The target is cytidine deaminase: MHPEDWQALHDRLLPEAIAAAASAWCPHSEFPVGAALLTADDRVIRGCNVENVSFGLTNCAERSALFSAISQGLAAGSFKGMLVYAPKVPVISPCGACRQVMLELMALDCPVICVGHDPAATRHWTVGKLLPGAFCEF

The starting binder is a nanobody (VHH): QVQLVESGGGLVQPGGSLRLSCVASGFTSNSYWMNWFRQAPGKEREFVAGVFSKDNFKYYADSVKGRFTVSRDDAKNTVYLQMNSLKPEDTGVYYCKRIDYKERIDLWGQGTQVTVSS

Structure prediction before any mutation:
């Protein structure tokens, strides 16, 4: 993916991910996260973290966006990219559970951009690079 | 019975300043997000700035960083948006939005118009 393609994806998704973070339900961590998922037909699906006092029930922003997309009838493997934003850190990193869900629902070469409050710390990933050697079948 | 009321909008020249107010009534919580959004004609609402009450954490859209400042006066139950160096692209209806964890409410205000033109 060329540098200008990364920048175009970033500029398209960042405002959406920031807006998603503004909706976070994070009373326990006070750590808002937003995600923006770009669909094959060029729409954006937002997700934010939704916390529960029982941490195993907490749902991350990335999973919120992906689950919503599938529930709306969008095809797994069809997404063109995702951006994840967290205002309270220099850069965010997806948790292991989110990386596993991305692997299931997104193409291995699908871009994932991680953004925080430091533009210089922005990270570019693909789904496959986020979880090398992953559990894919049994 | 909870309510948010925005005020302070108006017509201003490019380079000018405005201060918007969002007055919250009926809330007893000190644990909330207060966010400002704006909507230009024919566009979707976009995030502008926000503040978390407990730690006073503030964050801004890139398009307004360095020009806009969010602040709070808890004695008046009011959140402010100080808008400096205004540009025509800042024109729109400005809404405050509150997520209140204690009241379990996600509430929008009615909006206040800001017009930046010469």
């Amino acid at each position: 993916m060329h540098p200008e393609d990364w920048q175009a994806l970033h500029d398209r998704l960042l405002p959406e991910a920031i807006a998603a973070a503004a909706s976070a339900w994070c009373p326990h961590s006070e750590f808002p996260v937003g995600a923006a998922l770009l669909t094959a037909d060029d729409r954006v699906i937002r997700g934010c973290n939704v916390e529960n006092v029982s941490f195993g029930l907490t749902n991350c922003a990335e999973r919120s966006a992906l689950f919503s997309a599938i529930s709306q009838g969008l095809a797994a493997g069809s997404f063109k990219g995702m951006l994840v934003y967290a205002p309270k850190v220099p850069v965010i990193s997806p948790c292991g559970a989110c990386r596993q869900v991305m692997l299931e629902l997104m193409a291995l070469d699908c871009p994932v951009i991680c953004v925080g409050h430091d533009p210089a710390a922005t990270r570019h990933w693909t789904v496959g690079k986020l979880l090398p050697g992953a559990f894919c079948e049994f | 019975q909870v309510q948010l009321v925005e005020s302070g909008g108006g017509l201003v020249q490019p380079g000018g300043s405005l201060r918007l107010s969002c007055v919250a009534s009926g809330f007893t919580s000190n644990s909330y997000w207060m966010n400002w959004f704006r909507q230009a004609p024919g566009k979707e609402r976009e995030f502008v700035a926000g503040v978390f009450s407990k730690d006073n954490f503030k964050y801004y859209a890139d398009s307004v960083k360095g020009r806009f400042t969010v602040s709070r006066d808890d004695a008046k139950n009011t959140v402010y948006l100080q808008m400096n160096s205004l540009k025509p692209e800042d024109t729109g209806v400005y809404y405050c939005k509150r997520i209140d964890y204690k009241e379990r409410i996600d509430l929008w205000g009615q909006g206040t118009q800001v017009t930046v033109s010469s």

Residues are numbered sequentially along each chain, without an antibody numbering scheme. Every structure and outcome described here is computed, and none is measured.

The site on the target runs from a helix carrying I18, A19, A22 and S23 into a loop carrying W25, C26, P27, E30 and P32, with Y85, P87 and K88 nearby. In the starting model, the binder's framework residues F37 and F47 cover the helix, CDR1 reaches target A22 and P32, and CDR2 spans E30, P87 and K88. CDR3 lies along the target from S23 to P27. The starting design is the first running best.

## Variant 1: N35P and F57I

With N35P in CDR1 and F57I in CDR2, the variant ranks far lower than the start. Binder N35 donates a hydrogen bond to the backbone of target A22, and F57 rests against target P87 and K88. Proline cannot supply that bond and may distort the binder's backbone, while isoleucine lacks the flat ring. The variant has no reliable predicted pose, and either change could be responsible.

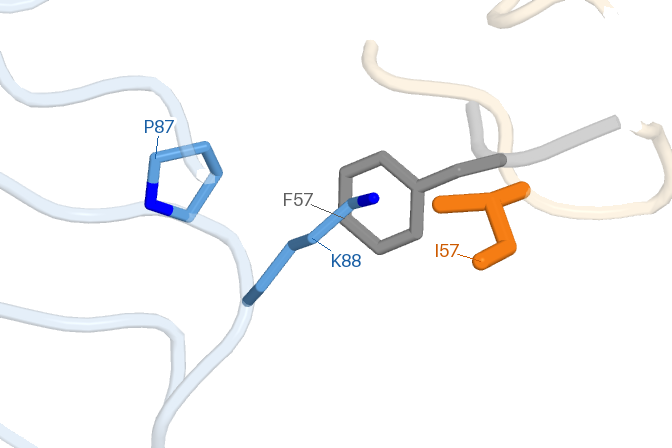
F57I beside target P87 and K88, with the old side chain gray, the new one orange and the target's residues blue. The close-ups each come from a single predicted structure, whose polar contacts are dashed; only those that persist from model to model count as bonds in the text.

## Variant 2: W33F and D106Q

The pair W33F and D106Q comes out ahead in the prediction. In CDR1, W33 touches target P32, whereas the smaller phenylalanine reaches A22 as well. In CDR3, D106 has no lasting contact, and the neutral glutamine just grazes target S23. Binder F47 loses target A22, and binder K54 loses its salt bridge to E30. A better-fitting ring or the removal of a charge may outweigh these losses. Both substitutions enter the running best.

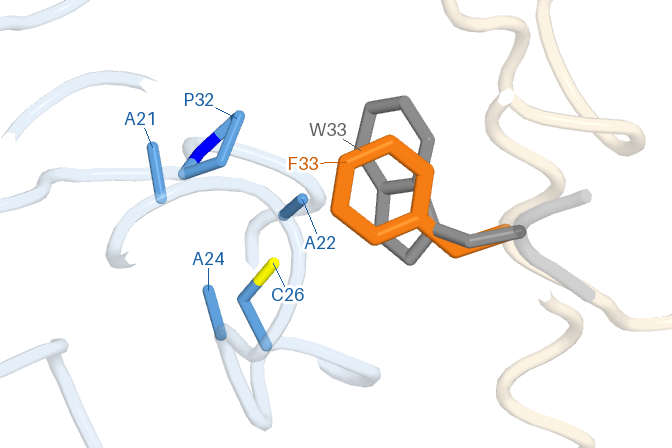
W33F with target A21, A22, A24, C26 and P32.

## Variant 3: F33W and F52L

Combining F33W with F52L in CDR2 gives a design that ranks lower. The restored tryptophan adds target A21 and A24 to its contacts with A22 and P32. Binder F52 touches target C26, E30, P32 and K88, of which leucine keeps only P32. Wider contact at position 33 is therefore not enough to improve this pair.

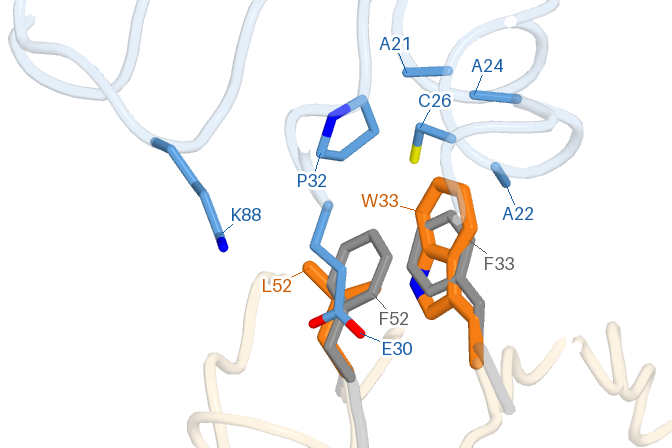
F33W and F52L among target A22, C26, E30, P32 and K88.

## Variant 4: I99V and Y101N

The CDR3 substitutions I99V and Y101N leave the variant behind the running best. Valine keeps target W25 but gives up the contact that I99 makes with S23. Y101 lies across target W25, C26 and P27, while asparagine touches only P27. Thinner nonpolar cover over this loop is a plausible cost, even though binder Q106 gains a hydrogen bond to the S23 backbone and F47 regains A22.

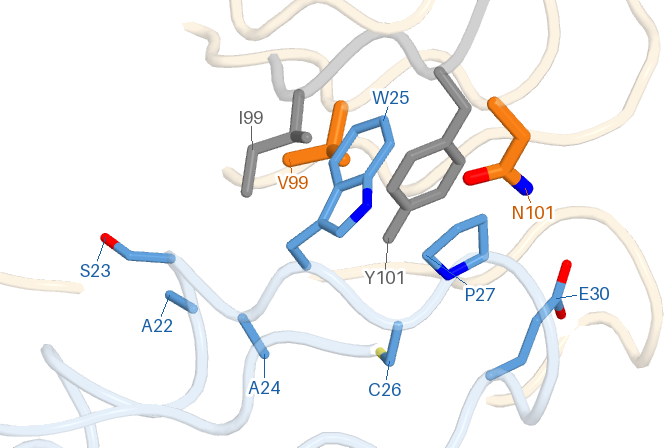
I99V and Y101N along target S23, W25, C26 and P27.

## Variant 5: K97F and Y101L

When K97F accompanies Y101L, the design ranks far lower. Binder K97, in CDR3, hydrogen-bonds to target S23, which a phenylalanine side chain cannot do. Leucine replaces the ring that covers target W25, C26 and P27. The prediction finds no dependable placement for this binder, so the lost bond is only a candidate explanation.

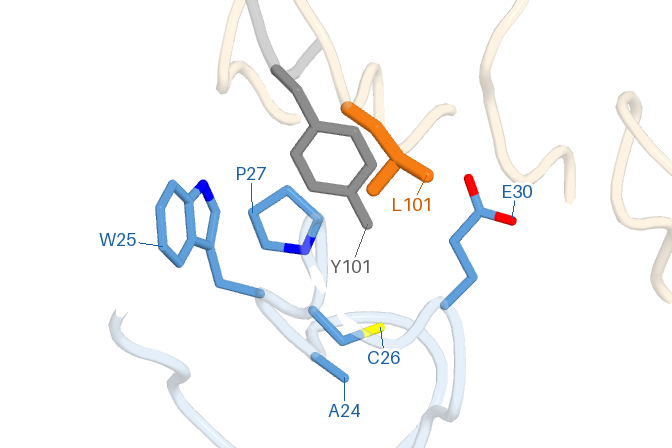
Y101L near target W25, C26 and P27.

## Variant 6: F52V

On its own, F52V ranks about level with the running best. Valine retains target E30 and P32 but loses C26 and K88, and binder K54 gains a backbone hydrogen bond with E30. A large ring thus seems dispensable here, perhaps because the new bond compensates. The running best keeps F52.

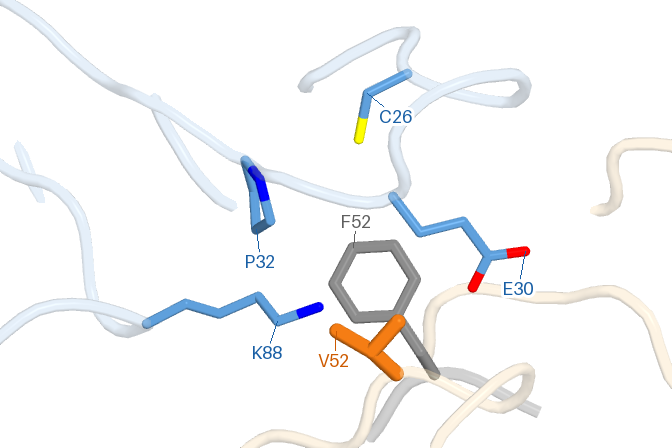
F52V with target C26, E30, P32 and K88.

## Variant 7: I99R and Q106D

I99R together with Q106D comes out behind in the prediction. Arginine preserves the isoleucine's contacts with target S23 and W25 and adds hydrogen bonds to the backbone of S23 and A24. Aspartate loses the glutamine's light touch on S23. Elsewhere, binder F47 and Y59 gain contacts, but F33 leaves target P32, and N35 and F37 no longer nestle against A22. The new hydrogen bonds may not repay this rearrangement or the return of the acid.

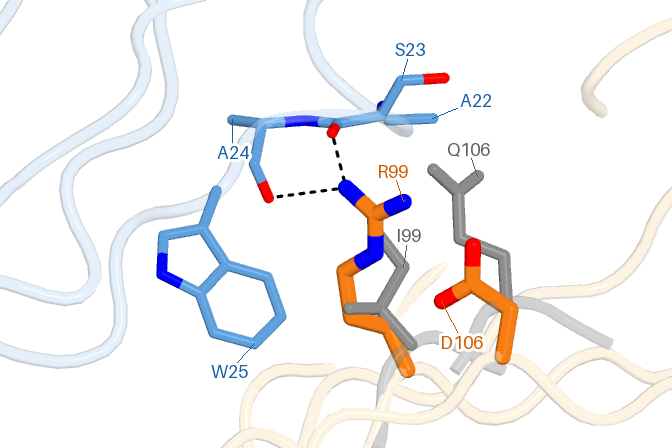
I99R and Q106D beside target S23, A24 and W25.

## Variant 8: F52P and F57W

A variant carrying F52P and F57W ranks lower. Proline only brushes target E30, giving up the ring's contacts with C26, P32 and K88. Tryptophan meets target P87 and K88 just as F57 does, and binder F47 and Y59 pick up contacts. Since valine is tolerated at 52, smaller size alone is an unlikely cause. Proline's rigid backbone or tryptophan's bulk may be the difficulty.

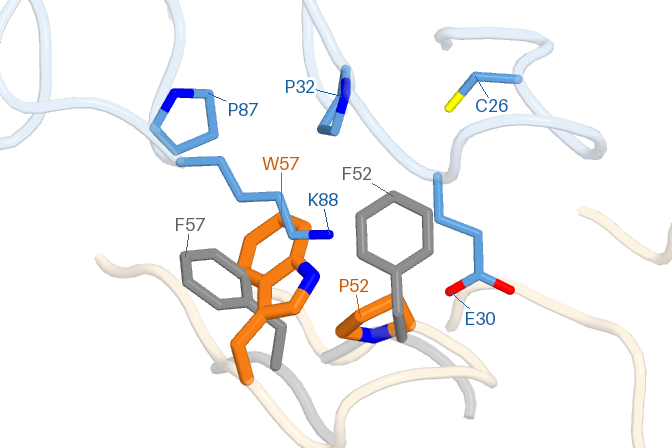
F52P and F57W with target E30, P32, P87 and K88.

## Variant 9: F52D and Y59I

The CDR2 pair F52D and Y59I falls far behind in the prediction. Aspartate forms a salt bridge with target K88, but it also sets a negative charge near E30 and gives up the ring's nonpolar contacts, while binder F33 loses P32. Isoleucine still touches target P87, as Y59 does. Charge repulsion and loss of the tyrosine ring are both possible causes.

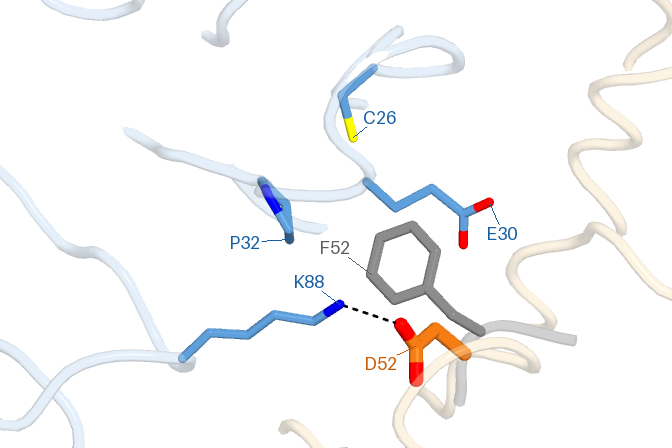
F52D near target E30, P32 and K88.

## Variant 10: Y59V and K97V

With Y59V and K97V, the design ranks lower. Valine at 59 keeps the contact with target P87, but valine at 97 loses the lysine's hydrogen bond to S23 and makes no persistent contact in its place. This second loss with K97 replaced suggests a need for a long hydrogen-bond donor, although the change at 59 could also contribute.

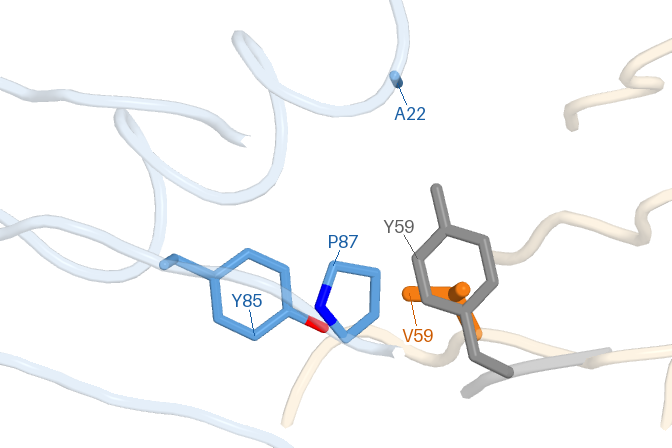
Y59V with target A22, Y85 and P87.

## Variant 11: S31H

The single CDR1 substitution S31H ranks higher. Serine makes no sustained contact, whereas histidine lies against target P27 and hydrogen-bonds to its backbone. Binder K54 and D55 gain backbone hydrogen bonds with target E30, and Y101 gains one with A24, though F52 loses K88. The longer, polar ring appears to reach a part of the loop that serine cannot. H31 joins F33 and Q106 in the running best.

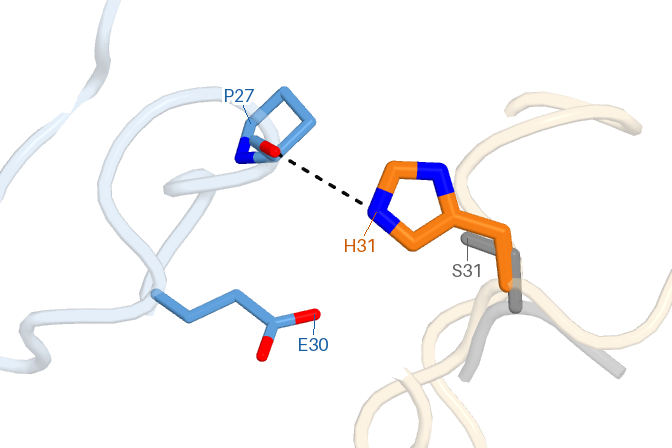
S31H beside target P27 and E30.

## Variant 12: K97Y and R104S

Making K97Y and R104S in CDR3 puts the variant far behind. Tyrosine replaces the flexible, charged donor to target S23 with a rigid ring, and serine is probably too short to lie against target W25 as R104 does. No trustworthy pose emerges to show which change matters more.

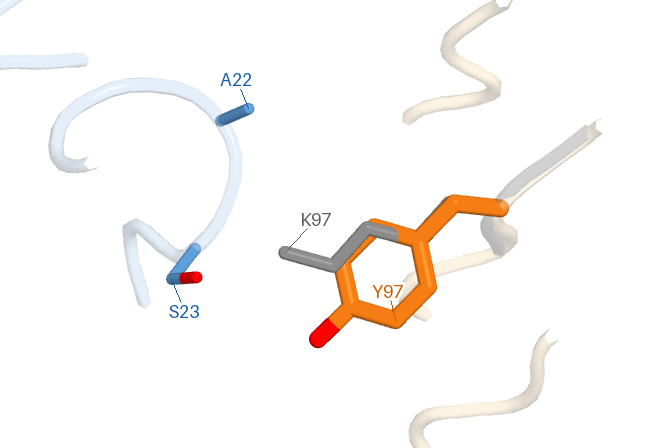
K97Y near target A22 and S23, with the variant laid onto the earlier design's pose.

## Variant 13: N35Y and Y101V

N35Y paired with Y101V comes out far ahead in the prediction. Tyrosine at 35 keeps contact with target A22 but drops the asparagine's hydrogen bond. Valine at 101 gives up target C26 and the backbone bonds to A24 and C26, yet stays against W25 and P27. Binder F33 shifts from target A22 and P32 to C26, P27 and E30, and H31 loses its bond to the P27 backbone.

One reading is that the larger residue at 35 and the smaller one at 101 let F33 settle onto the loop, with better fit outweighing lost hydrogen bonds. Neither substitution is tested alone, and both pass into the running best.

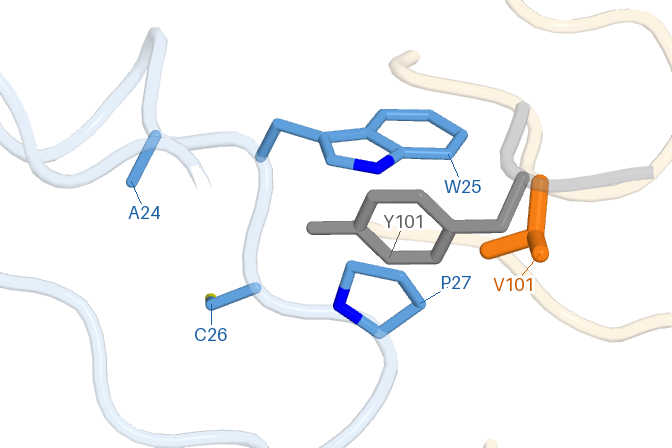
Y101V with target A24, W25, C26 and P27.

## Variant 14: H31I and Y35L

The CDR1 pair H31I and Y35L ranks far lower. In the running best, H31 touches target P27 and now hydrogen-bonds to E30, a bond that isoleucine cannot form. Leucine offers target A22 a branched surface in place of the flat ring of Y35. Either loss may count, but the modelled pose is too uncertain to say.

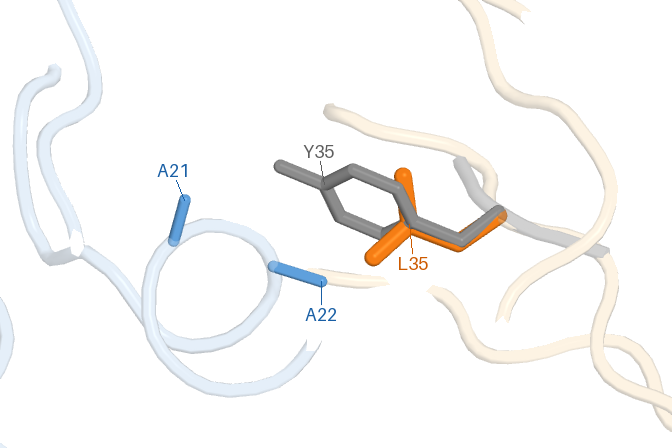
Y35L near target A21 and A22, with the variant laid onto the earlier design's pose.

## Variant 15: Y35W and R104I

With Y35W and R104I, the design comes out far behind and lacks a credible predicted pose. Tryptophan may be too bulky for the place Y35 occupies against target A22. Isoleucine lacks the reach and positive charge of R104, both of which could suit the aromatic face of target W25.

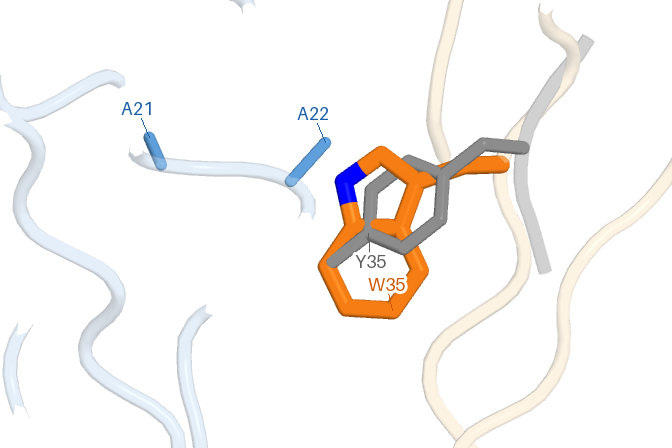
Y35W beside target A21 and A22.

## Variant 16: Y59L

Y59L alone ranks far lower. The tyrosine touches both Y85 and P87 of the target, while leucine keeps only P87. Here the cost belongs to one position, and it suggests that an aromatic ring suits this patch better than a branched chain. The earlier variants with isoleucine or valine at 59 fit that inference.

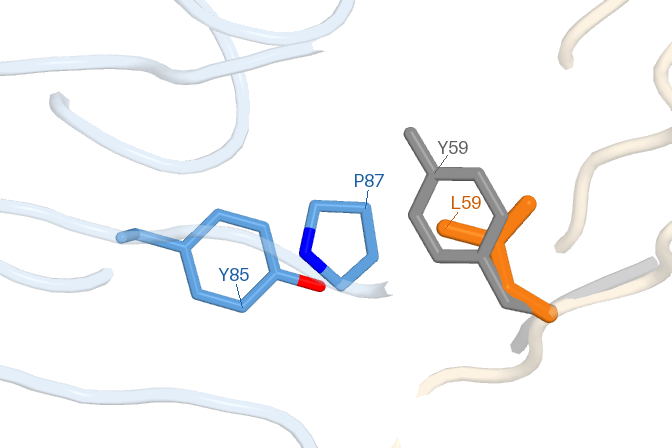
Y59L with target Y85 and P87.

## Variant 17: F57L and D100N

F57L combined with D100N lands far behind in the prediction. Leucine removes the ring resting on target P87 and K88, and asparagine neutralizes a CDR3 residue that only skims target W25. The variant has no well-defined pose. The parallel with F57I points toward the lost ring, but neither replacement is tested by itself.

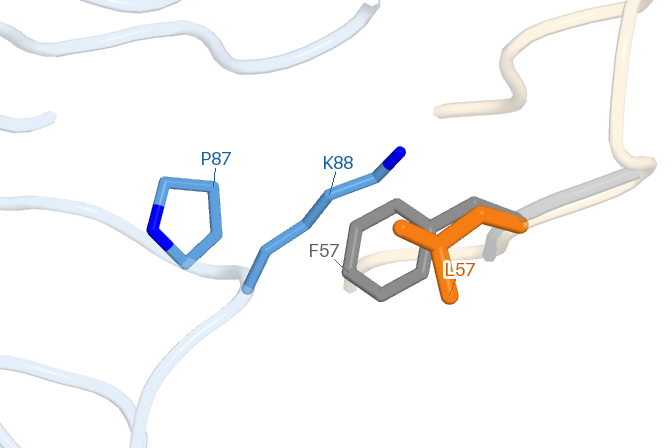
F57L near target P87 and K88, with the variant laid onto the earlier design's pose.

## The final design

The best design overall is variant 13, which carries S31H, W33F, N35Y, Y101V and D106Q. It ranks far higher than the start, and its interface is predicted with confidence.

Its sequence is: QVQLVESGGGLVQPGGSLRLSCVASGFTSNHYFMYWFRQAPGKEREFVAGVFSKDNFKYYADSVKGRFTVSRDDAKNTVYLQMNSLKPEDTGVYYCKRIDVKERIQLWGQGTQVTVSS

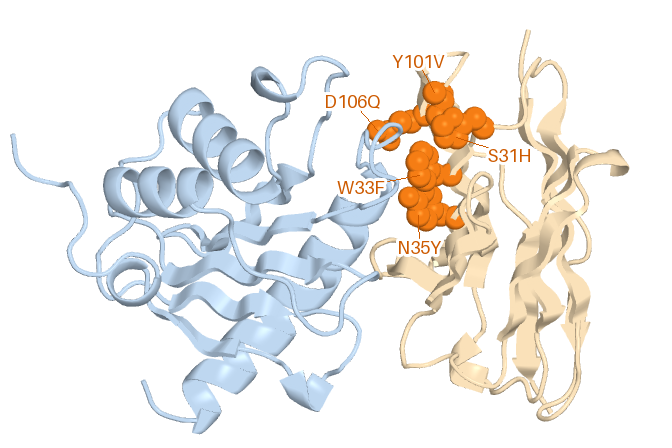
The whole final complex, with the target pale blue, the binder pale orange and the side chains that differ from the start shown as orange spheres.

## What the target asks of a binder

The predictions favor aromatic cover over the target's small helix residues and its prolines. Binder Y35, F37 and F47 cover target I18, A19 and A22, F33 meets C26, P27 and E30, and F57 and Y59 span Y85, P87 and K88. Around target W25 they favor binder I99, R104 and a compact V101, the last in combination with Y35. Position 52 tolerates phenylalanine or valine.

The favored polar groups are a histidine at 31, reaching target P27 and E30, and a lysine at 97, bonding to S23 and the A22 backbone. In the final model, binder Q106 also bonds to the S23 backbone, and D55 pairs with target K88.

The clearest change to avoid is replacing Y59 with a branched aliphatic residue. Paired substitutions also argue, less directly, against removing K97, R104 or the ring at 57, against proline or tryptophan at 35, and against proline or an acid at 52. Across these predictions, close fit appears to matter more than added hydrogen bonds.